User: The target is an HK97 gp10 family phage protein from Nitrososphaerota, possibly a single domain of it.

Target sequence: MKGLDDELGPLLNKLEKKIKRRRLEKNKRKEMELVPEKGFSEICEKIILPVMVEYKKFLETKEESVLLNCAIEKSQQLVKGITFELKDSNPISNYRARRITFFPRDGRVHIFEEGTLGDAHPIEASYAKNEITEELVRKRLTGLIKEYVDKLLNSLK

Starting minibinder: GITDEQFSELAQYAYNFLKSKEEEAEEAFQKLVDFVKENGIKLSKKQFKTLDTYLYVHPQMENLSQENFIRAIDFLEDLVEDD

The predicted pose of the binder on its target:
């Protein structure tokens, strides 16, 4: 008994600590998933969504001439956020969608901007809730569109 | 760390598991595990955080089980290299 504890005890203690840490982290994630993110719905409805709708309406006036489509995806559940997506309106094309998501996490509003699905190098940022202004949203959406169009122009060379 | 292509493939396997129906979930998880093992996948801390965020914010999360999300994140976190 004592000899086995001296030989195997340290390894088993490491395993026990890792299992306990993993269980604690799992429980914390479950608790975080249940806590509603306060204030984001108002920021979304009063600031983010109206700007996204304005940009979507503008792009729709150009849709047939530039073969560009956009979508606004608003999560149905807590903590998922709101996404503005640009993609090729021609389904035969393999053009990648470019999208930006505003989402609440840990009391802040985050931005996750992807140039492709599963992008290894997204543009990420984090803001206090009071830093989310109409100006910020306009800047990010304009940048998203410019980047997408610049890539299209370069691909046509 | 892994290549950008491997990152995108890993993200797709994890996403497929997250959206899988209960009867398909174990097969989808096994495909994720097999991809990781076959390619010797290891993640930097940054790659893990990016993947966690991708899986957290994807617009189709309404179809995902919370249990599958936690299971996938626990699995992926174990792939993170020590500093």
């Amino acid at each position: 008994m004592k000899g086995l504890d001296d030989e195997l005890g340290p390894l088993l203690n490491k395993l026990e600590k890792k299992i306990k840490r993993r269980r604690l982290e799992k429980n914390k994630r479950k608790e975080m998933e249940l806590v509603p993110e306060k204030g984001f719905s108002e920021i979304c409805e009063k600031i983010i969504l109206p700007v996204m709708v304005e940009y979507k309406k503008f792009l729709e006036t150009k849709e047939e001439s530039v073969l560009l489509n956009c979508a606004i995806e608003k999560s149905q559940q807590l903590v998922k956020g709101i996404t503005f997506e640009l993609k090729d309106s021609n389904p035969i094309s393999n053009y990648r969608a470019r999208r930006i998501t505003f989402f609440p996490r840990d009391g802040r509003v985050h931005i996750f901007e992807e140039g492709t699905l599963g992008d290894a190098h997204p543009i990420e940022a984090s803001y206090a809730k009071n830093e989310i202004t109409e100006e910020l949203v306009r800047k990010r959406l304009t940048g998203l569109i410019k980047e997408y169009v610049d890539k299209l122009l370069n691909s046509l060379k | 760390g892994i290549t950008d292509e491997q990152f995108s493939e890993l993200a797709q396997y994890a996403y497929n598991f997250l959206k899988s129906k209960e009867e398909e979930a174990e097969e989808a998880f096994q495909k994720l595990v097999d991809f990781v093992k076959e390619n010797g996948i290891k993640l930097s801390k940054k790659q893990f955080k990016t993947l966690d965020t991708y899986l957290y914010v994807h617009p189709q999360m309404e179809n995902l089980s919370q249990e599958n999300f936690i299971r996938a994140i626990d699995f992926l976190e174990d792939l993170v290299e020590d500093d």

How does the binder sit?

Reply: Helix 3 lies across the target's strands, with T53, Y54, Y56 and V57 around target F103 and F112. Helix 1 meets the target's G118 to H121 loop, while acidic residues on helix 4 pair with target R22, K26 and R29. All structures and outcomes here are computed predictions, not measurements.

User: What does the replacement A11->L do in helix 1?

Reply: It scores level with the start, which stays. Like alanine, leucine only grazes target G118, and small contact shifts elsewhere bring no net benefit.

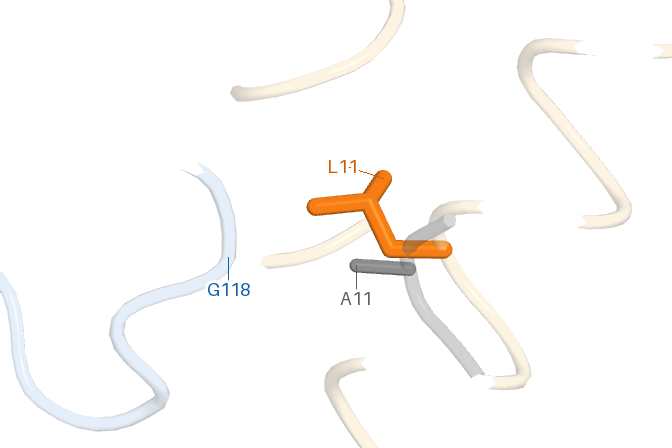
A11->L near target G118, with the old side chain gray, the new one orange and target residues blue. Dashes in these pictures mark polar contacts in a single prediction; the description keeps to bonds found in a majority of the models.

User: And V57->P, in helix 3?

Reply: It is expected to reduce affinity sharply. Valine rests on target T101, F103 and F112; with proline, the model finds no reliable placement. Proline lacks a backbone NH and probably distorts this central helix.

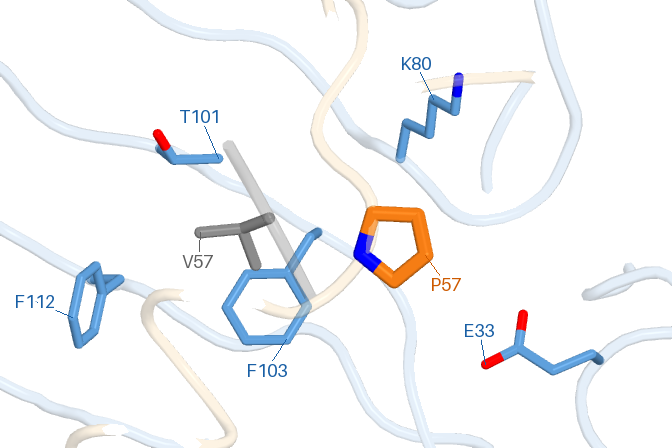
V57->P laid onto the earlier pose, near target T101, F103 and F112.

User: What about F7->Y, Y54->F and V57->P together?

Reply: This design falls far behind in the prediction, again without a dependable pose. Proline alone does as much, so we learn little about the aromatic replacements.

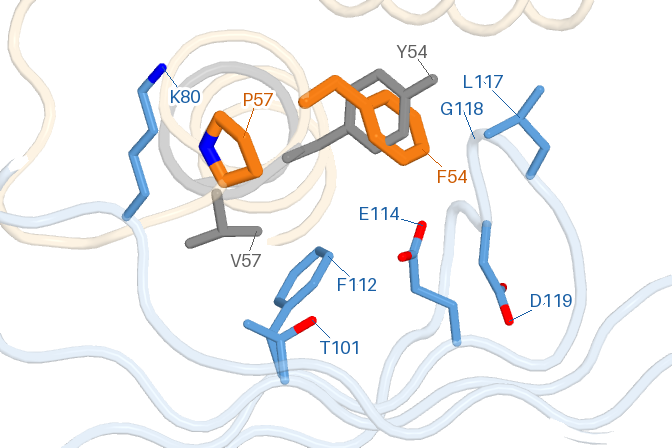
Y54->F and V57->P laid onto the earlier pose, near target T101, F112 and L117.

User: How about Q66->N and E77->D in helix 4?

Reply: Predicted affinity hardly moves, so the start stands. N66 only brushes target E33, where glutamine packs. The shorter D77 loses the salt bridge to target R29 but also escapes the like charge of target E25, perhaps a fair trade.

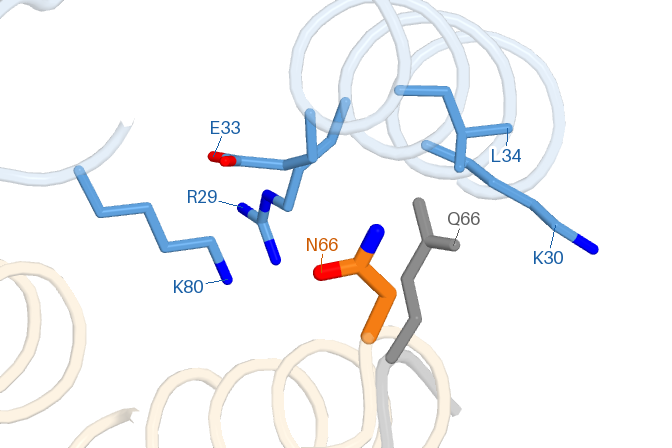
Q66->N near target K30, E33 and L34.

User: Does E62->K matter?

Reply: The model sees no real difference, and it is not kept. Binder E62 hardly reaches target Q76 and lysine makes no lasting contact, suggesting a peripheral position.

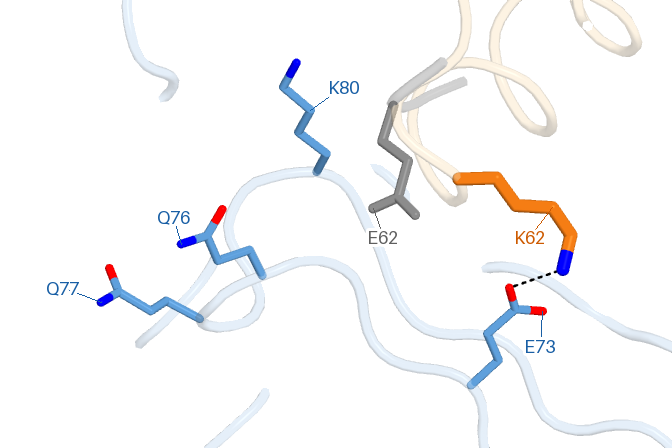
E62->K near target E73, Q76 and K80.

User: What of F7->M, Y56->H and F69->Y?

Reply: The design is predicted to bind worse. M7 keeps target A120 but loses G118 and D119. H56 holds target F103 and R105 but leaves E33, which Y69 now packs against. Either loss could be responsible.

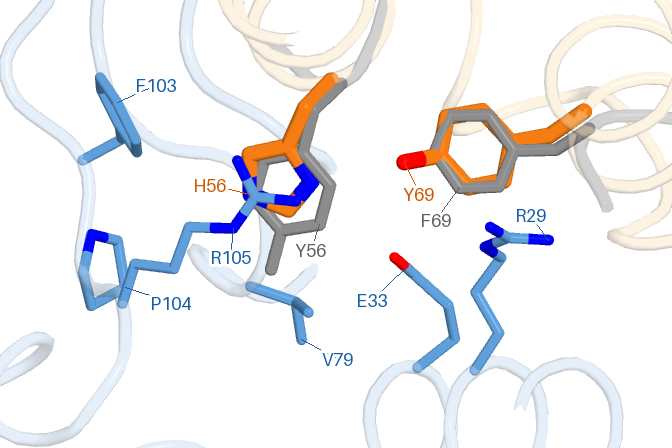
Y56->H and F69->Y near target E33, F103 and R105.

User: And D4->N, F48->Y and E62->D?

Reply: They score below the start. N4 keeps the hydrogen bond to target H121 but packs less against it. Position 48 still skims target R29, and D62 loses a marginal contact. These small shifts leave the cause unclear.

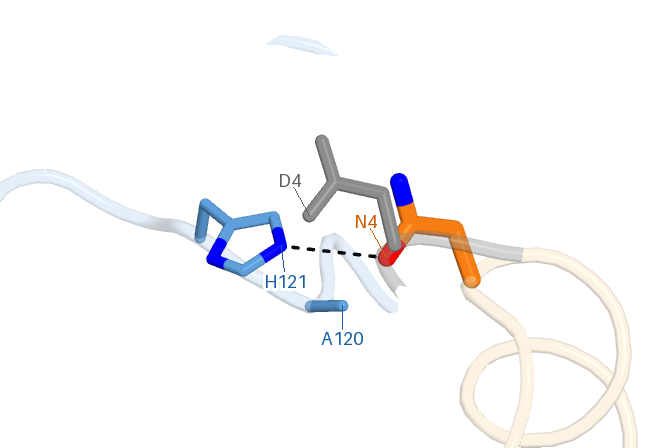
D4->N beside target A120 and H121.

User: How do Q66->Y, I70->L and D82->E fare?

Reply: They tie with the start in the prediction and are dropped. Y66 gains a hydrogen bond to target E33, while L70 keeps target K30 but loses K26. Position 82 stays off the interface, and binder D52 takes over from E77 in pairing with target R29.

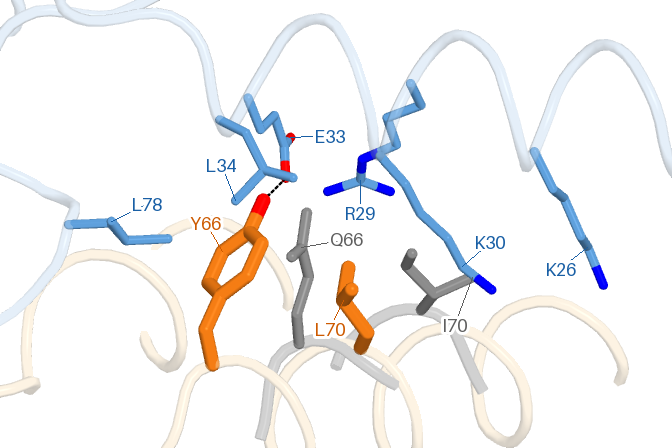
Q66->Y and I70->L near target K26, K30, E33 and L78.

User: What happens with D52->N, Y54->Q and E77->Q?

Reply: Expected affinity is about unchanged, so the start remains. Hydrogen bonds replace the salt bridges from 52 and 77 to target R105 and R29. Q54 still covers target F112, L117 and G118, and hydrogen-bonds to E114 and the loop backbone, which may make up for the missing ring.

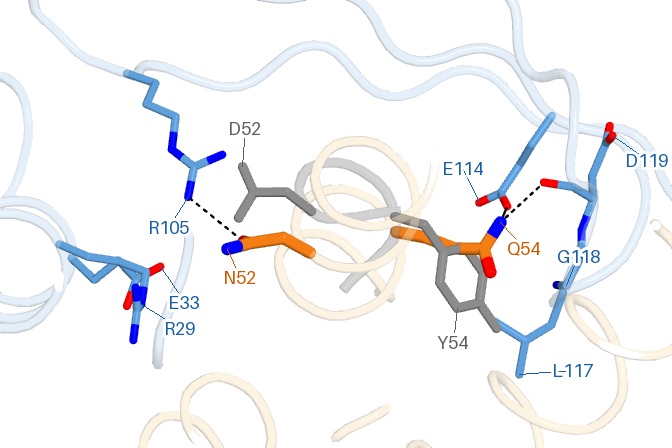
Y54->Q and D52->N near target R105, E114 and L117.

User: What about F7->I alone?

Reply: By the model, it is less likely to bind. Isoleucine reaches only target A120, losing G118 and D119. A flat ring probably fits better against the backbone that glycine leaves exposed.

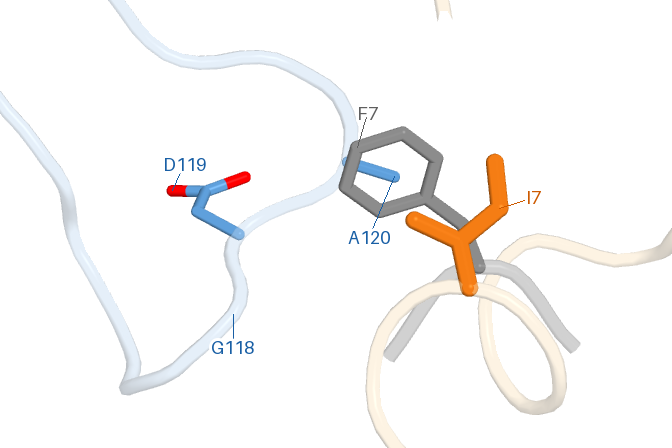
F7->I beside target G118, D119 and A120.

User: And F7->R, T53->Q and D74->W?

Reply: The design scores far below the start, with no trustworthy pose. It alters the ring on the target loop, the threonine against target F103 and F112, and the acid bridging target K26 and R29. Their shares of the loss cannot be separated.

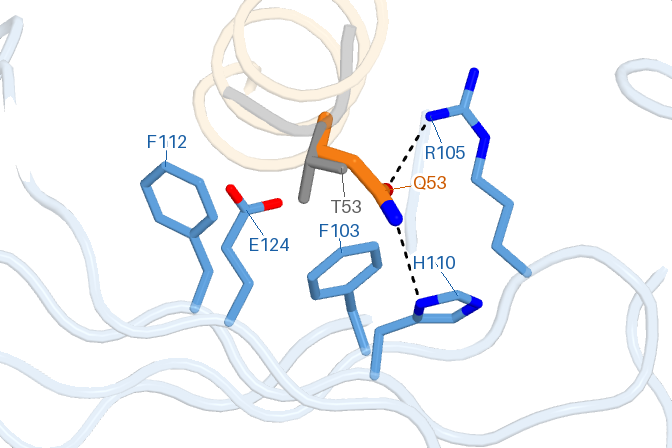
T53->Q near target F103, F112 and E124.

User: What does Y54->F do alone?

Reply: It is expected to enhance affinity, and becomes the best design so far. The ring keeps target F112, L117 and G118 but no longer touches E114. Removing the hydroxyl may avoid burying a polar group that lacks a good partner.

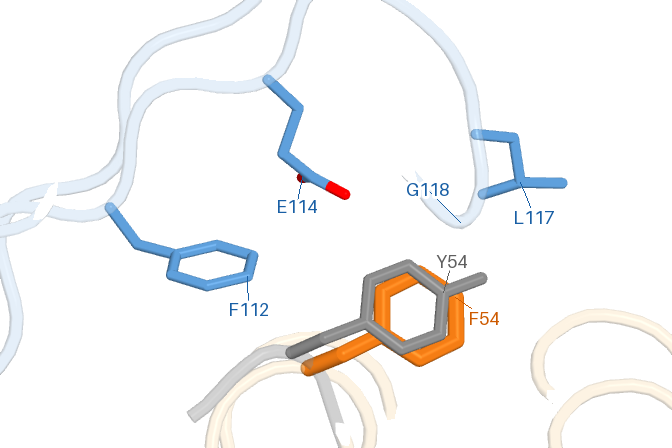
Y54->F among target F112, E114, L117 and G118.

User: On that design, what about F7->Y, K21->N and Q60->I?

Reply: It comes out ahead in the prediction, and all three carry forward. Y7 preserves the ring's loop contacts, and position 21 stays clear of the target. I60 adds nonpolar packing on target F103 alongside K80, and binder M61 gains target K74 and T101. That packing could explain the gain, though no replacement is isolated.

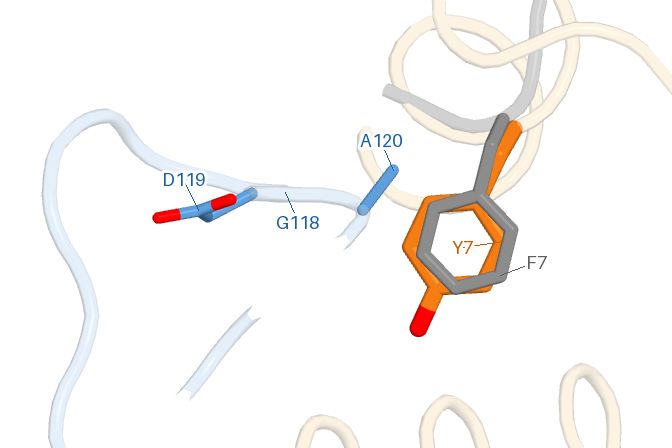
F7->Y against target G118, D119 and A120.

User: How about F54->S, N68->L and I73->V?

Reply: They score below the best design so far. S54 keeps only target F112, apparently too short for L117 and G118, which tyrosine, phenylalanine and glutamine all reach. V73 pulls back from target R29, so it may share the cost; position 68 has no stable contact.

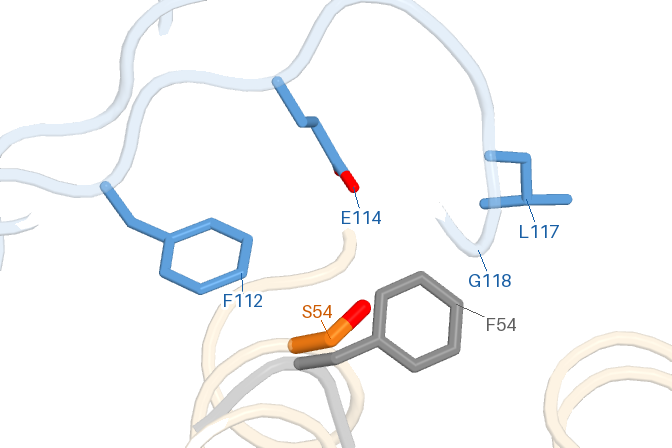
F54->S near target F112, L117 and G118.

User: And A25->S with V57->P?

Reply: The pair is predicted to bind much worse, and no convincing pose emerges. Binder A25 lies outside the interface, so the proline is the likely cause, as before.

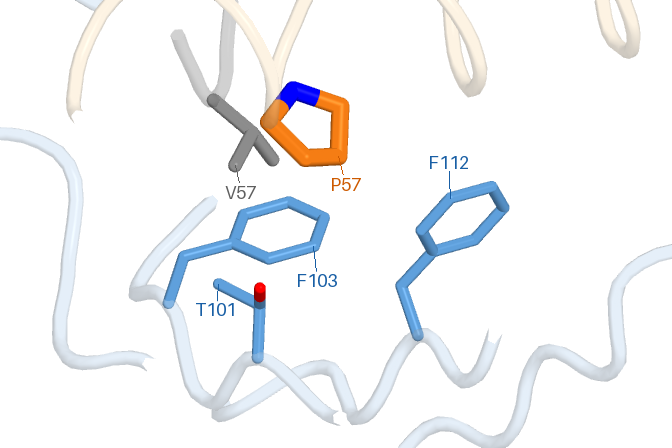
V57->P near target T101, F103 and F112.

User: What does Y15->I do in helix 1?

Reply: It is expected to reduce affinity. Tyrosine packs on target L117, which the shorter isoleucine seems unable to reach. Binder T50 and Y56 also lose contacts with target E124 and E33, respectively.

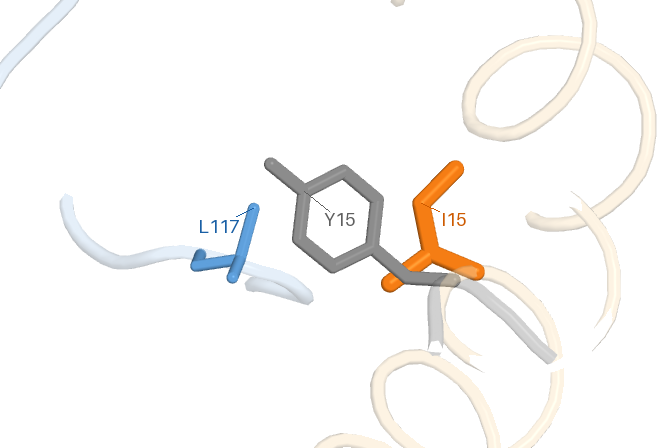
Y15->I near target L117.

User: What about P59->M and E77->Q?

Reply: This scores above the best design so far and takes its place. Q77 trades the salt bridge to target R29 for a hydrogen bond, and binder V57 regains target F112. Neither residue at 59 holds a target contact here. Removing proline may steady helix 3, but the contacts don't settle which replacement helps.

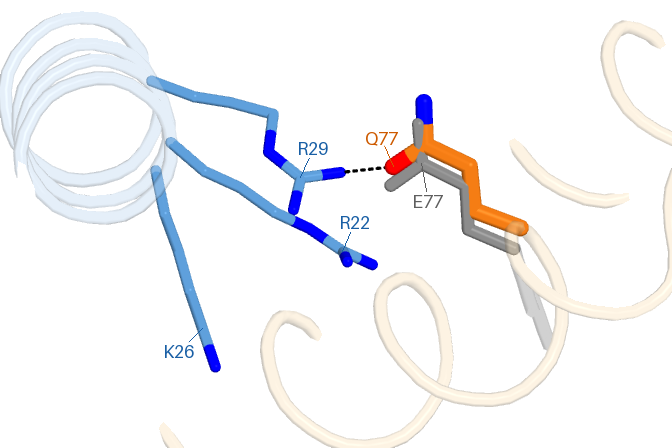
E77->Q near target R22, K26 and R29.

User: And D4->F with H58->F?

Reply: The design is far less likely to bind, by the model, and is dropped. F4 still packs on target A120 and H121 but loses the hydrogen bond to H121. F58 touches target L117 instead of hydrogen-bonding to E114. Added packing apparently cannot replace those polar links, though either replacement might dominate.

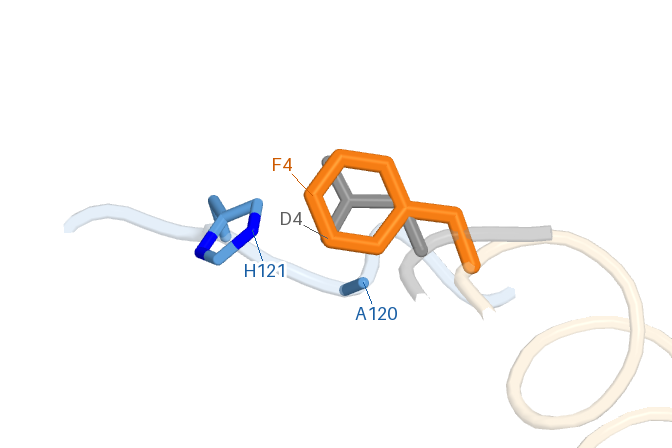
D4->F beside target A120 and H121.

User: Which design is best overall?

Reply: The one combining F7->Y, K21->N, Y54->F, P59->M, Q60->I and E77->Q. It is predicted to bind far better than the start, with a confidently modelled interface.

Final sequence: GITDEQYSELAQYAYNFLKSNEEEAEEAFQKLVDFVKENGIKLSKKQFKTLDTFLYVHMIMENLSQENFIRAIDFLQDLVEDD

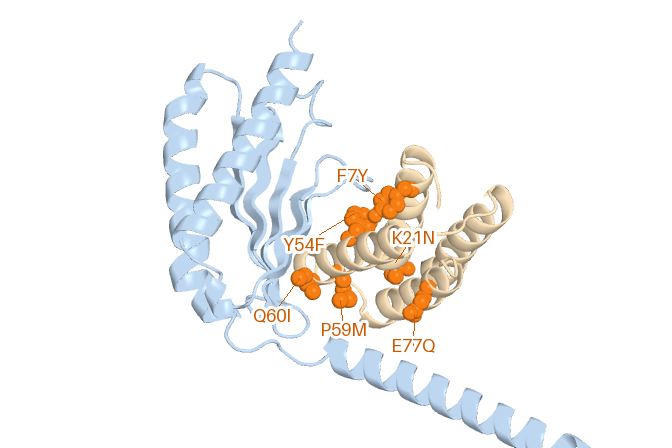
The final complex, with the target pale blue, the binder pale orange and side chains that differ from the start as orange spheres.

User: What does this target want from a binder?

Reply: The predictions favor an intact helix 3 with a largely nonpolar face: T53, F54, Y56, V57 and I60 around target F103 and F112, and M61 beside T101. Position 54 does best with a hydrophobic ring reaching target L117 and G118. Helix 1 is best served by aromatics at 7 and 15 against that same loop.

Around this core, the best design keeps hydrogen bonds from D4 and H58 to target H121 and E114. Its D52, D74 and D78 pair with the target's basic residues, while neutral glutamine suffices at 77.

The predictions argue against proline at 57 and isoleucine at 7 or 15. Less certainly, since these come with other replacements, they disfavor a tiny side chain at 54 and phenylalanine in place of the hydrogen-bonding residues at 4 and 58.